# Reading a minibinder interface on a ProQ/FinO protein

The binder covers a largely helical surface of an Escherichia coli ProQ/FinO domain-containing protein, where basic side chains mix with methionines, glutamines and histidines. Nothing here is measured: the structures and the effects of each change all come from a prediction model.

Target: MLLPVKKKKKRRRFPRQPHWTHEFTHDCVEKVKSLFPHLRAEGGGFLPLKIGITNDFAAFLTEHPETELTLDEWSCAISCITTRQVYLQRTAVAGIPRYGLDGLPAGQVSECDALNARRWLAVREQQKLKMKTMQEQSASTEKTER

Starting binder, 66 residues: MDLDELAELLKDFYNYEYYELYRALERGDLETAERIMGYLFYDEEDEEFKEFFRQALELIKKKKKQ

The predicted pose of the binder on its target:
């Protein structure tokens, strides 16, 4: 029997840090929403973000040292924001504008990035199918065991 | 479904949140598992994911009570 080989080729969508718990991540996202409300999109989530926006945030911190959001917290929040379904749907179309930290247009979603977003959306659909299959099997088993 | 089946399913989902939840279930830390599953449930936008997460959350709560 061949051992199943799970590809560990950075299939996780963002760097995993031990302290980036779900609670910590939630707090970080709320901080980013509060500091940059102009980057929020109608219908939920965020507008497509500029490539390199984290470097812009680092520079922003230099100019505004009183900011109550660290680069680590920003990175945690951005990793979460950019992997949510609504964000992936928004970025699945090439040519859609991206927005910089100042809220102004700064580049566009590339063909490569749109393809990547579509691939992750397909992964989510596969996950839903597996979940539905498990739910159906569990429901059938519970009825039989009554 | 039972907790072993839930953990096995989550193991294949390589997202950050699912990995933390899998690890909590693996070590039997049901307090942590409940917190993570609760956040997944409340934050989820897709109704099919949300329903699955609701069921998983109820399973964890039941096991906490024996």
């Amino acid at each position: 029997m061949l051992l199943p080989v799970k590809k560990k080729k950075k299939r996780r969508r963002f760097p995993r840090q031990p302290h980036w718990t779900h609670e910590f991540t939630h707090d970080c996202v709320e901080k980013v929403k509060s500091l940059f409300p102009h980057l929020r999109a109608e219908g939920g989530g965020f507008l497509p973000l500029k490539i390199g926006i984290t470097n812009d945030f680092a520079a922003f911190l230099t100019e505004h040292p009183e900011t109550e959001l660290t680069l680590d917290e920003w990175s945690c929040a951005i990793s979460c924001i950019t992997t949510r379904q609504v964000y992936l749907q928004r970025t699945a179309v090439a040519g859609i504008p991206r927005y910089g930290l100042d809220g102004l247009p700064a580049g566009q979603v590339s063909e490569c990035d749109a393809l990547n977003a579509r691939r992750w959306l397909a992964v989510r659909e596969q996950q839903k199918l597996k979940m539905k299959t498990m739910q159906e099997q569990s429901a059938s088993t519970e009825k039989t065991e009554r | 479904m039972d907790l072993d089946e839930l953990a096995e399913l989550l193991k294949d989902f390589y997202n950050y949140e699912y990995y933390e939840l899998y690890r909590a279930l693996e070590r039997g830390d049901l307090e942590t598992a409940e917190r993570i599953m609760g956040y997944l449930f409340y934050d989820e936008e897709d109704e099919e994911f949300k329903e699955f997460f609701r069921q998983a959350l109820e399973l964890i709560k039941k096991k906490k009570k024996q």

Each mutant is built on the current lead, initially the starting binder, and compared with it. Residues belong to the binder unless assigned to the target.

## 1. F13Y+D46Y

F13 rests on target Q127 and M131, and D46 forms a salt bridge with target K128. What do tyrosines do here?

Result: A large predicted loss, with no reliable pose. Removing the charge or enlarging either side chain could be responsible.

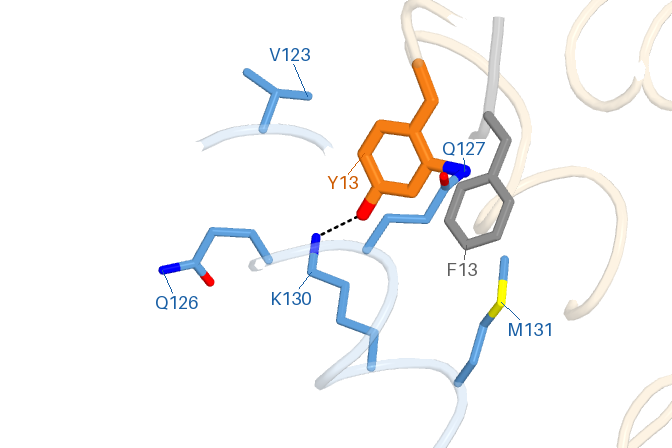
F13Y near target Q127, K130 and M131, with the old side chain gray, the new one orange and target residues blue. These views use one predicted model apiece and draw its polar contacts as dashes; only those that persist from model to model count as bonds in the text.

## 2. N15G+F49Y

N15 hydrogen-bonds to target Q127, while F49 lies against target R124, Q127, K128 and M131. How does this mutant compare?

Result: Predicted binding is about unchanged, so the lead stays. Y49 keeps most of the packing and hydrogen-bonds to target Q127 and the R124 backbone, perhaps offsetting the bond lost at position 15.

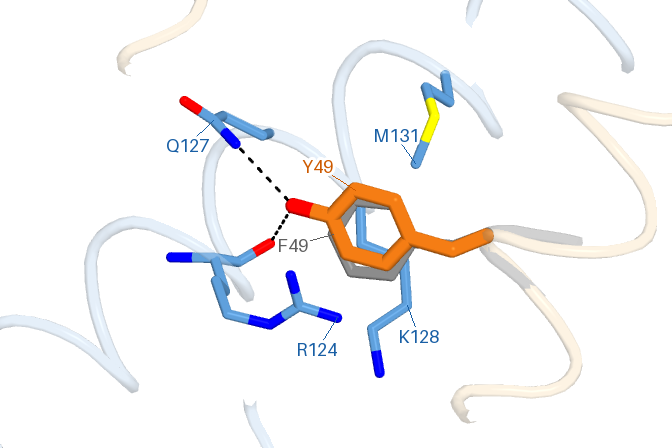
F49Y beside target R124, Q127, K128 and M131.

## 3. M1K+E20L

M1 touches target M134 and, through its backbone, bonds to target S138. E20 hydrogen-bonds to the target H22 backbone. What follows?

Result: The mutant is much less likely to bind, by the model. The pose shifts and neither new residue holds a contact, suggesting that one or both originals anchor the binder.

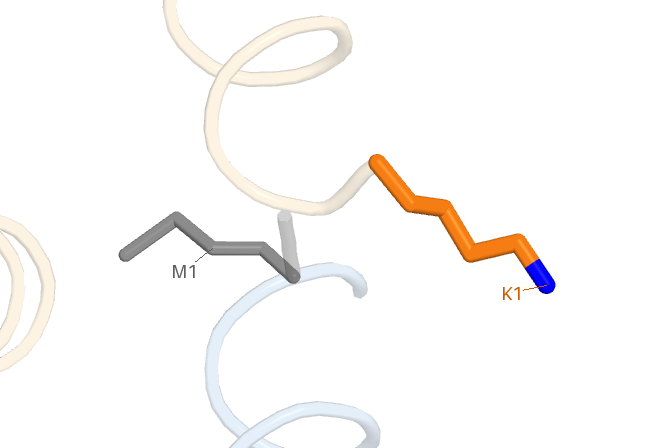
M1K, with the old binder laid onto the new pose and no target residue close enough to draw.

## 4. Y16M+Y19D+L40I+E48R

Y16 touches target F14, Y19 touches target R12, L40 has no stable partner, and E48 pairs with target K128 and K132. What happens?

Result: Far inferior by the score, and the model cannot place it confidently. Arginine facing lysines may be repelled, though the other changes could contribute.

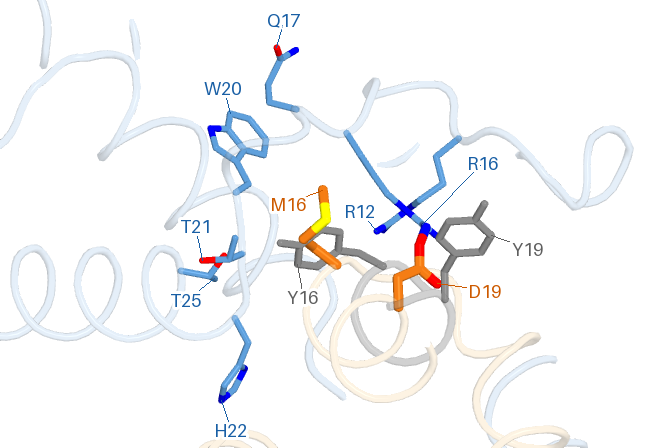
Y16M and Y19D near target R12, R16, W20 and H22.

## 5. L21I+Y42E

Neither L21 nor Y42 steadily touches the target. Does changing them matter?

Result: Predicted binding is stronger, and this becomes the current lead. Neither new residue makes steady contact, so the contacts offer no direct explanation. Elsewhere, F13 gains target K130 and Y16 gains target H22, while F52 and F53 lose some methionine packing.

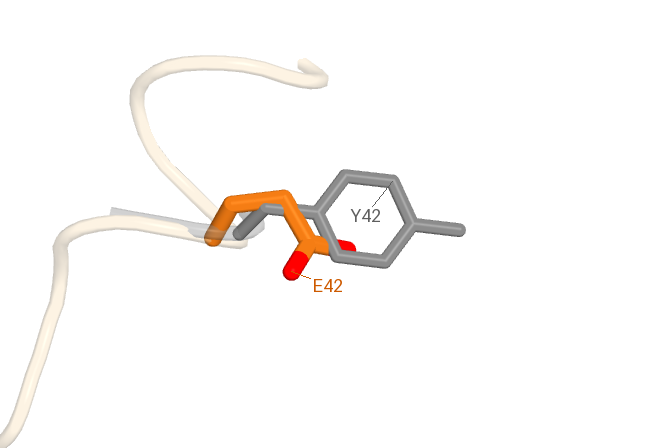
Y42E, with no target residue close enough to draw.

## 6. Y14M+I36A

Y14 packs against target R11 and V123 and shares a backbone hydrogen bond with target R12. I36 meets target H22. How do smaller residues fare?

Result: A predicted gain, and both changes carry forward. M14 only grazes the target, while A36 still touches target H22. D12 now pairs with target K130, and the E17 backbone bonds to target H22. Less bulk may let the binder settle differently.

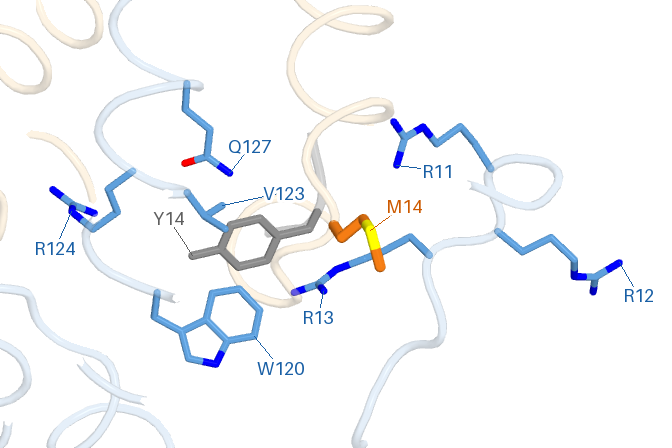
Y14M among target R11, R12, R13 and V123.

## 7. N15G+Y19A

N15 bonds to target Q127, and Y19 now leans on target P15. What does trimming both do?

Result: The two designs are level by the score, and the lead stands. Both contacts disappear, so they seem dispensable.

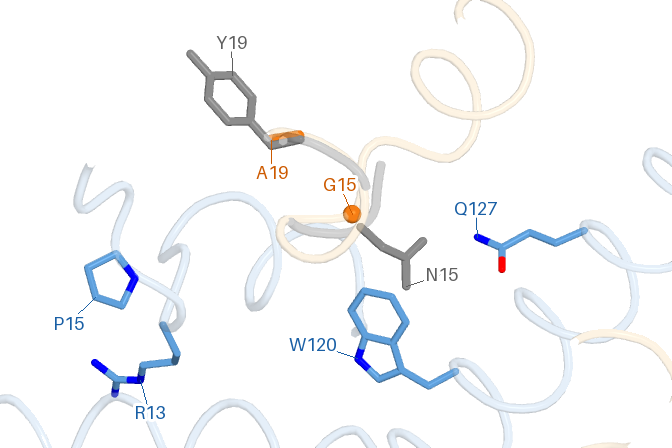
Y19A and N15G near target R13, P15 and Q127.

## 8. E17P+Y18V

The E17 backbone bonds to target H22, and Y18 brushes target Q127 and M131. How does this loop respond?

Result: Predicted binding is much weaker. P17 keeps the bond and V18 grazes target H22, but F13, N15 and Y19 lose contacts. A stiffer or repacked loop may displace its neighbors.

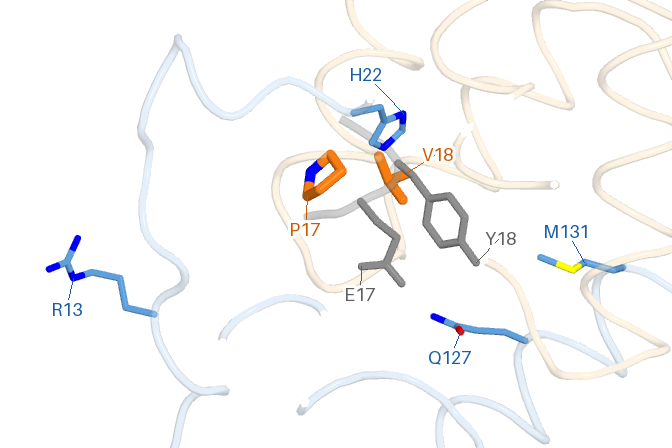
E17P and Y18V near target H22, Q127 and M131.

## 9. A36V+D46E

A36 touches target H22, while D46 packs against target Q85 and K128 and pairs with that lysine. What does slightly more bulk do?

Result: The predicted loss is large. V36 still meets target H22 and E46 keeps the salt bridge, but the packing at 46 goes, as do contacts from D12, E17 and Y19. Charge alone appears insufficient; size may matter at either site.

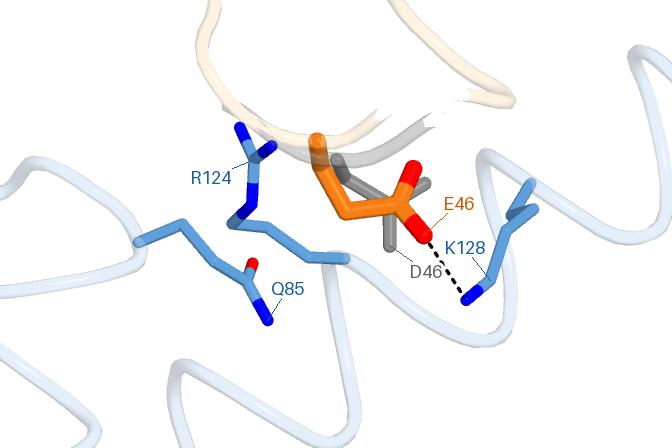
D46E beside target Q85, R124 and K128.

## 10. L9E+Y16F+Y19F+F52Y

L9 and F52 cover target M131 and M134, with F52 also reaching target Q135. Y16 grazes target R13, and Y19 touches target P15. What is the effect?

Result: By the model, this mutant is far less likely to bind. E9 and Y52 leave the methionines, Y52 moving to target K128, and the new phenylalanines make only glancing contact. Polar groups probably suit that greasy patch poorly.

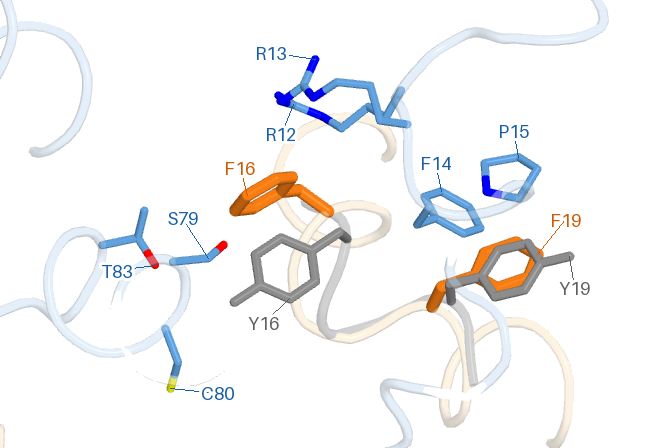
Y16F and Y19F near target R13, F14, P15 and T83.

## 11. M1E+L9F

M1 contacts target M134 and S138, and L9 sits on target M131 and M134. How do an acid and a ring compare?

Result: They are much inferior by the score. F9 keeps the methionines and adds target K130, but E1 detaches and N15 loses its bond. Lost terminal packing or crowding at 9 could explain it.

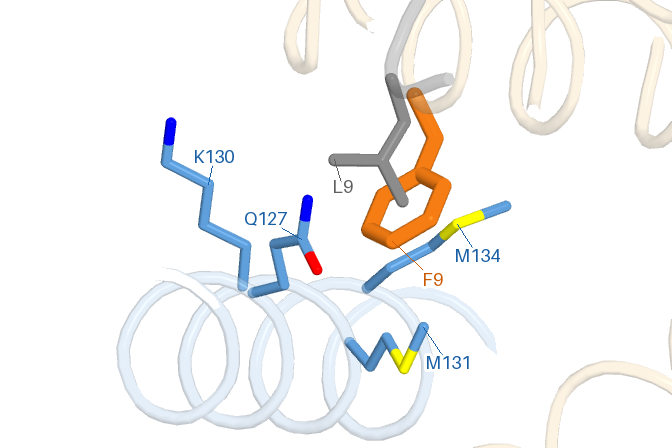
L9F against target K130, M131 and M134.

## 12. E5K+K11R+D43N+F53H

E5 skims target M134, K11 has no steady partner, D43 pairs with target R84, and F53 touches target M131. Which way does this go?

Result: A predicted loss. N43 touches target R84 without a salt bridge, H53 hardly reaches target M131, and D12 loses target K130. K5 and R11 add no contacts. Reduced charge pairing and nonpolar packing may both count.

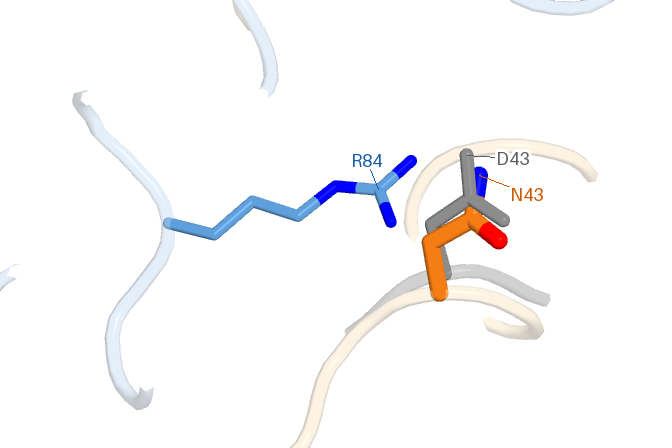
D43N beside target R84.

## 13. L9F+F53L

L9 and F53 both touch target M131, and L9 also meets target M134. Can leucine and phenylalanine trade places?

Result: Predicted binding is far weaker. F9 again adds target K130, but L53 loses contact and F13 leaves target K130 and M131. The ring at 9 may crowd its neighbor, though it is never tested alone.

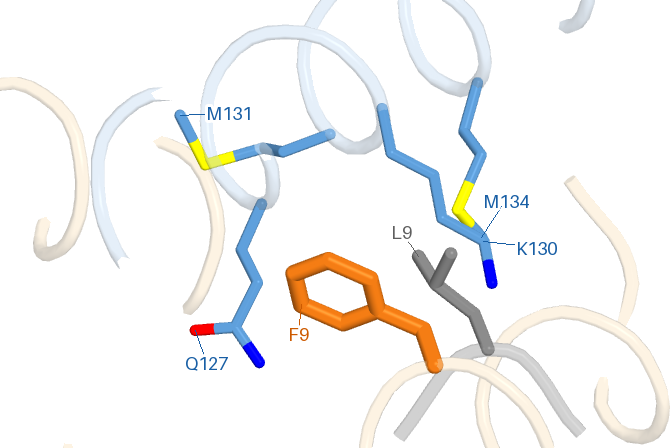
L9F near target Q127, K130, M131 and M134.

## 14. E5D+F13H+E20V+E48K

E5 grazes target M134, and F13 covers target Q127, K130 and M131. E20 contacts target T21 and H22, while E48 pairs with target K128 and K132. What happens?

Result: A large predicted loss, leaving no trustworthy pose. As with E48R, charge reversal is a suspect, alongside a more polar residue at 13 and the removal of E20.

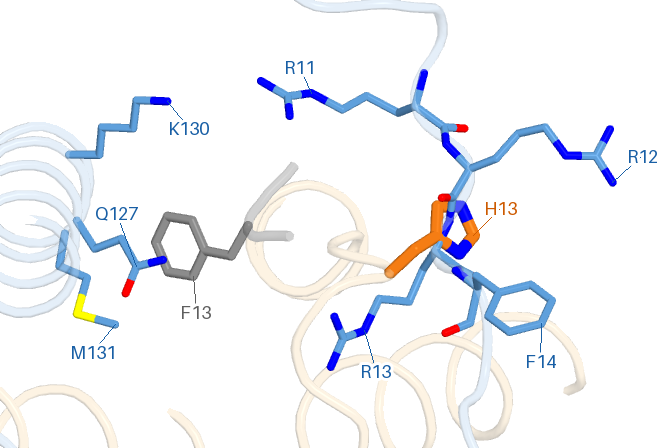
F13H, laid onto the earlier design's pose, near target Q127, K130 and M131.

## 15. K11R+F13V+N15G+E48D

K11 has no stable contact, F13 covers target Q127, K130 and M131, N15 bonds to target Q127, and E48 pairs with target K128 and K132. How does this combination fare?

Result: It is more likely to bind, by the model, and becomes the current lead. V13 packs against target Q127 and K130, its backbone bonding to that glutamine. D48 keeps its salt bridges, while R11 and G15 make no steady contact. Elsewhere, D43 gains target H26 and E45 gains target R84, though D12, E17 and Y19 lose contacts. Shorter side chains may allow closer seating, but no single change can be credited.

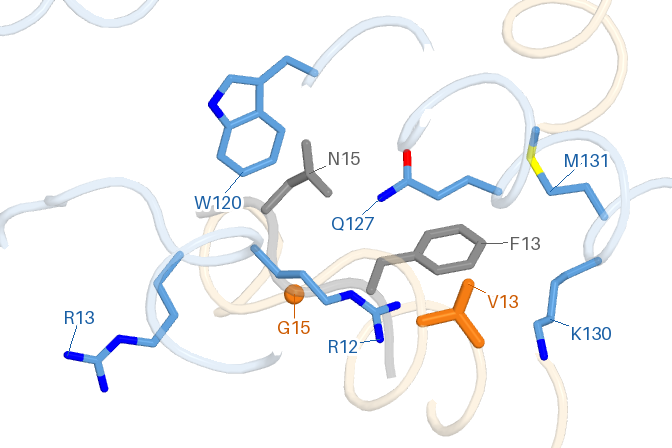
F13V and N15G near target Q127, K130 and M131.

## 16. D46N+F49L

D46 touches target Q85 and pairs with target K128, while F49 spans target R124, K128 and M131. What do an amide and a leucine do?

Result: Predicted binding is much weaker. N46 forms no salt bridge and L49 no longer reaches target R124. D43 and E44 also lose their salt bridges, suggesting that the whole acidic stretch loosens.

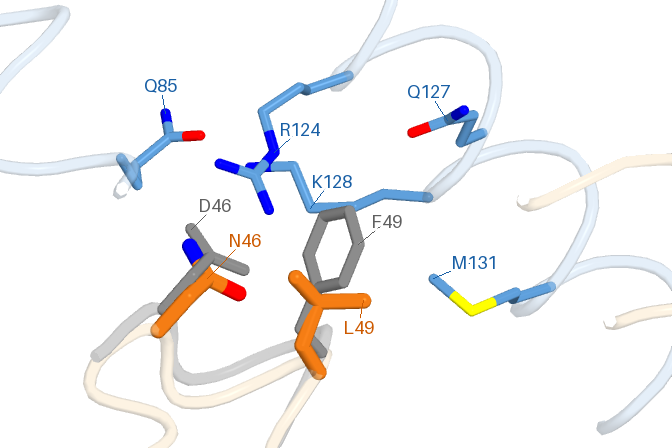
F49L and D46N beside target Q85, R124, K128 and M131.

## What the predictions favor

The best design is mutant 15, carrying K11R+F13V+Y14M+N15G+L21I+I36A+Y42E+E48D. It is far superior to the start by the score, with a confidently modelled interface.

Final binder: MDLDELAELLRDVMGYEYYEIYRALERGDLETAERAMGYLFEDEEDEDFKEFFRQALELIKKKKKQ

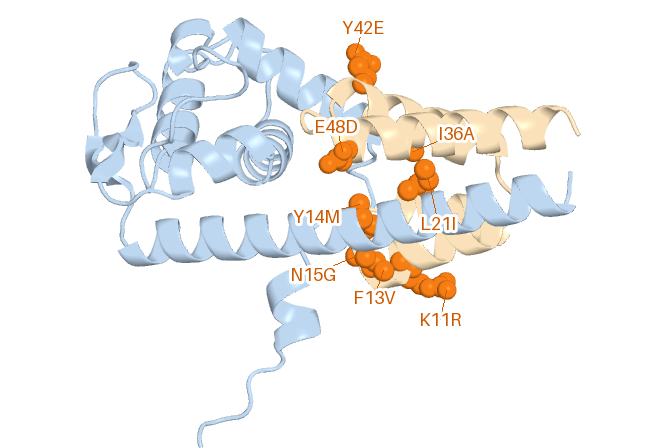
The final complex, with the target pale blue, the binder pale orange and side chains that differ from the start as orange spheres.

Because the changes come in groups, each preference is an inference. The predictions favor nonpolar cover over target M131 and M134 from M1, L9, F49 and F52, with tyrosine apparently tolerated at 49. They also favor acids opposite the basic residues: D43 for target R84, E44 for target R124, D46 for target K128, and aspartate or glutamate at 48 for target K128 and K132. Around target H22, the favored arrangement is a hydrogen-bonding E20, a small A36 and packing from Y39. Valine fits at 13 beside target Q127, and position 15 needs no side chain.

The model's results argue against positive charge at 48, charged residues at 1 or 9, phenylalanine at 9, polar rings at 13 and aliphatic residues at 20. Every mutant replacing D46 or F53, or reshaping the loop at 17 and 18, also shows a predicted loss.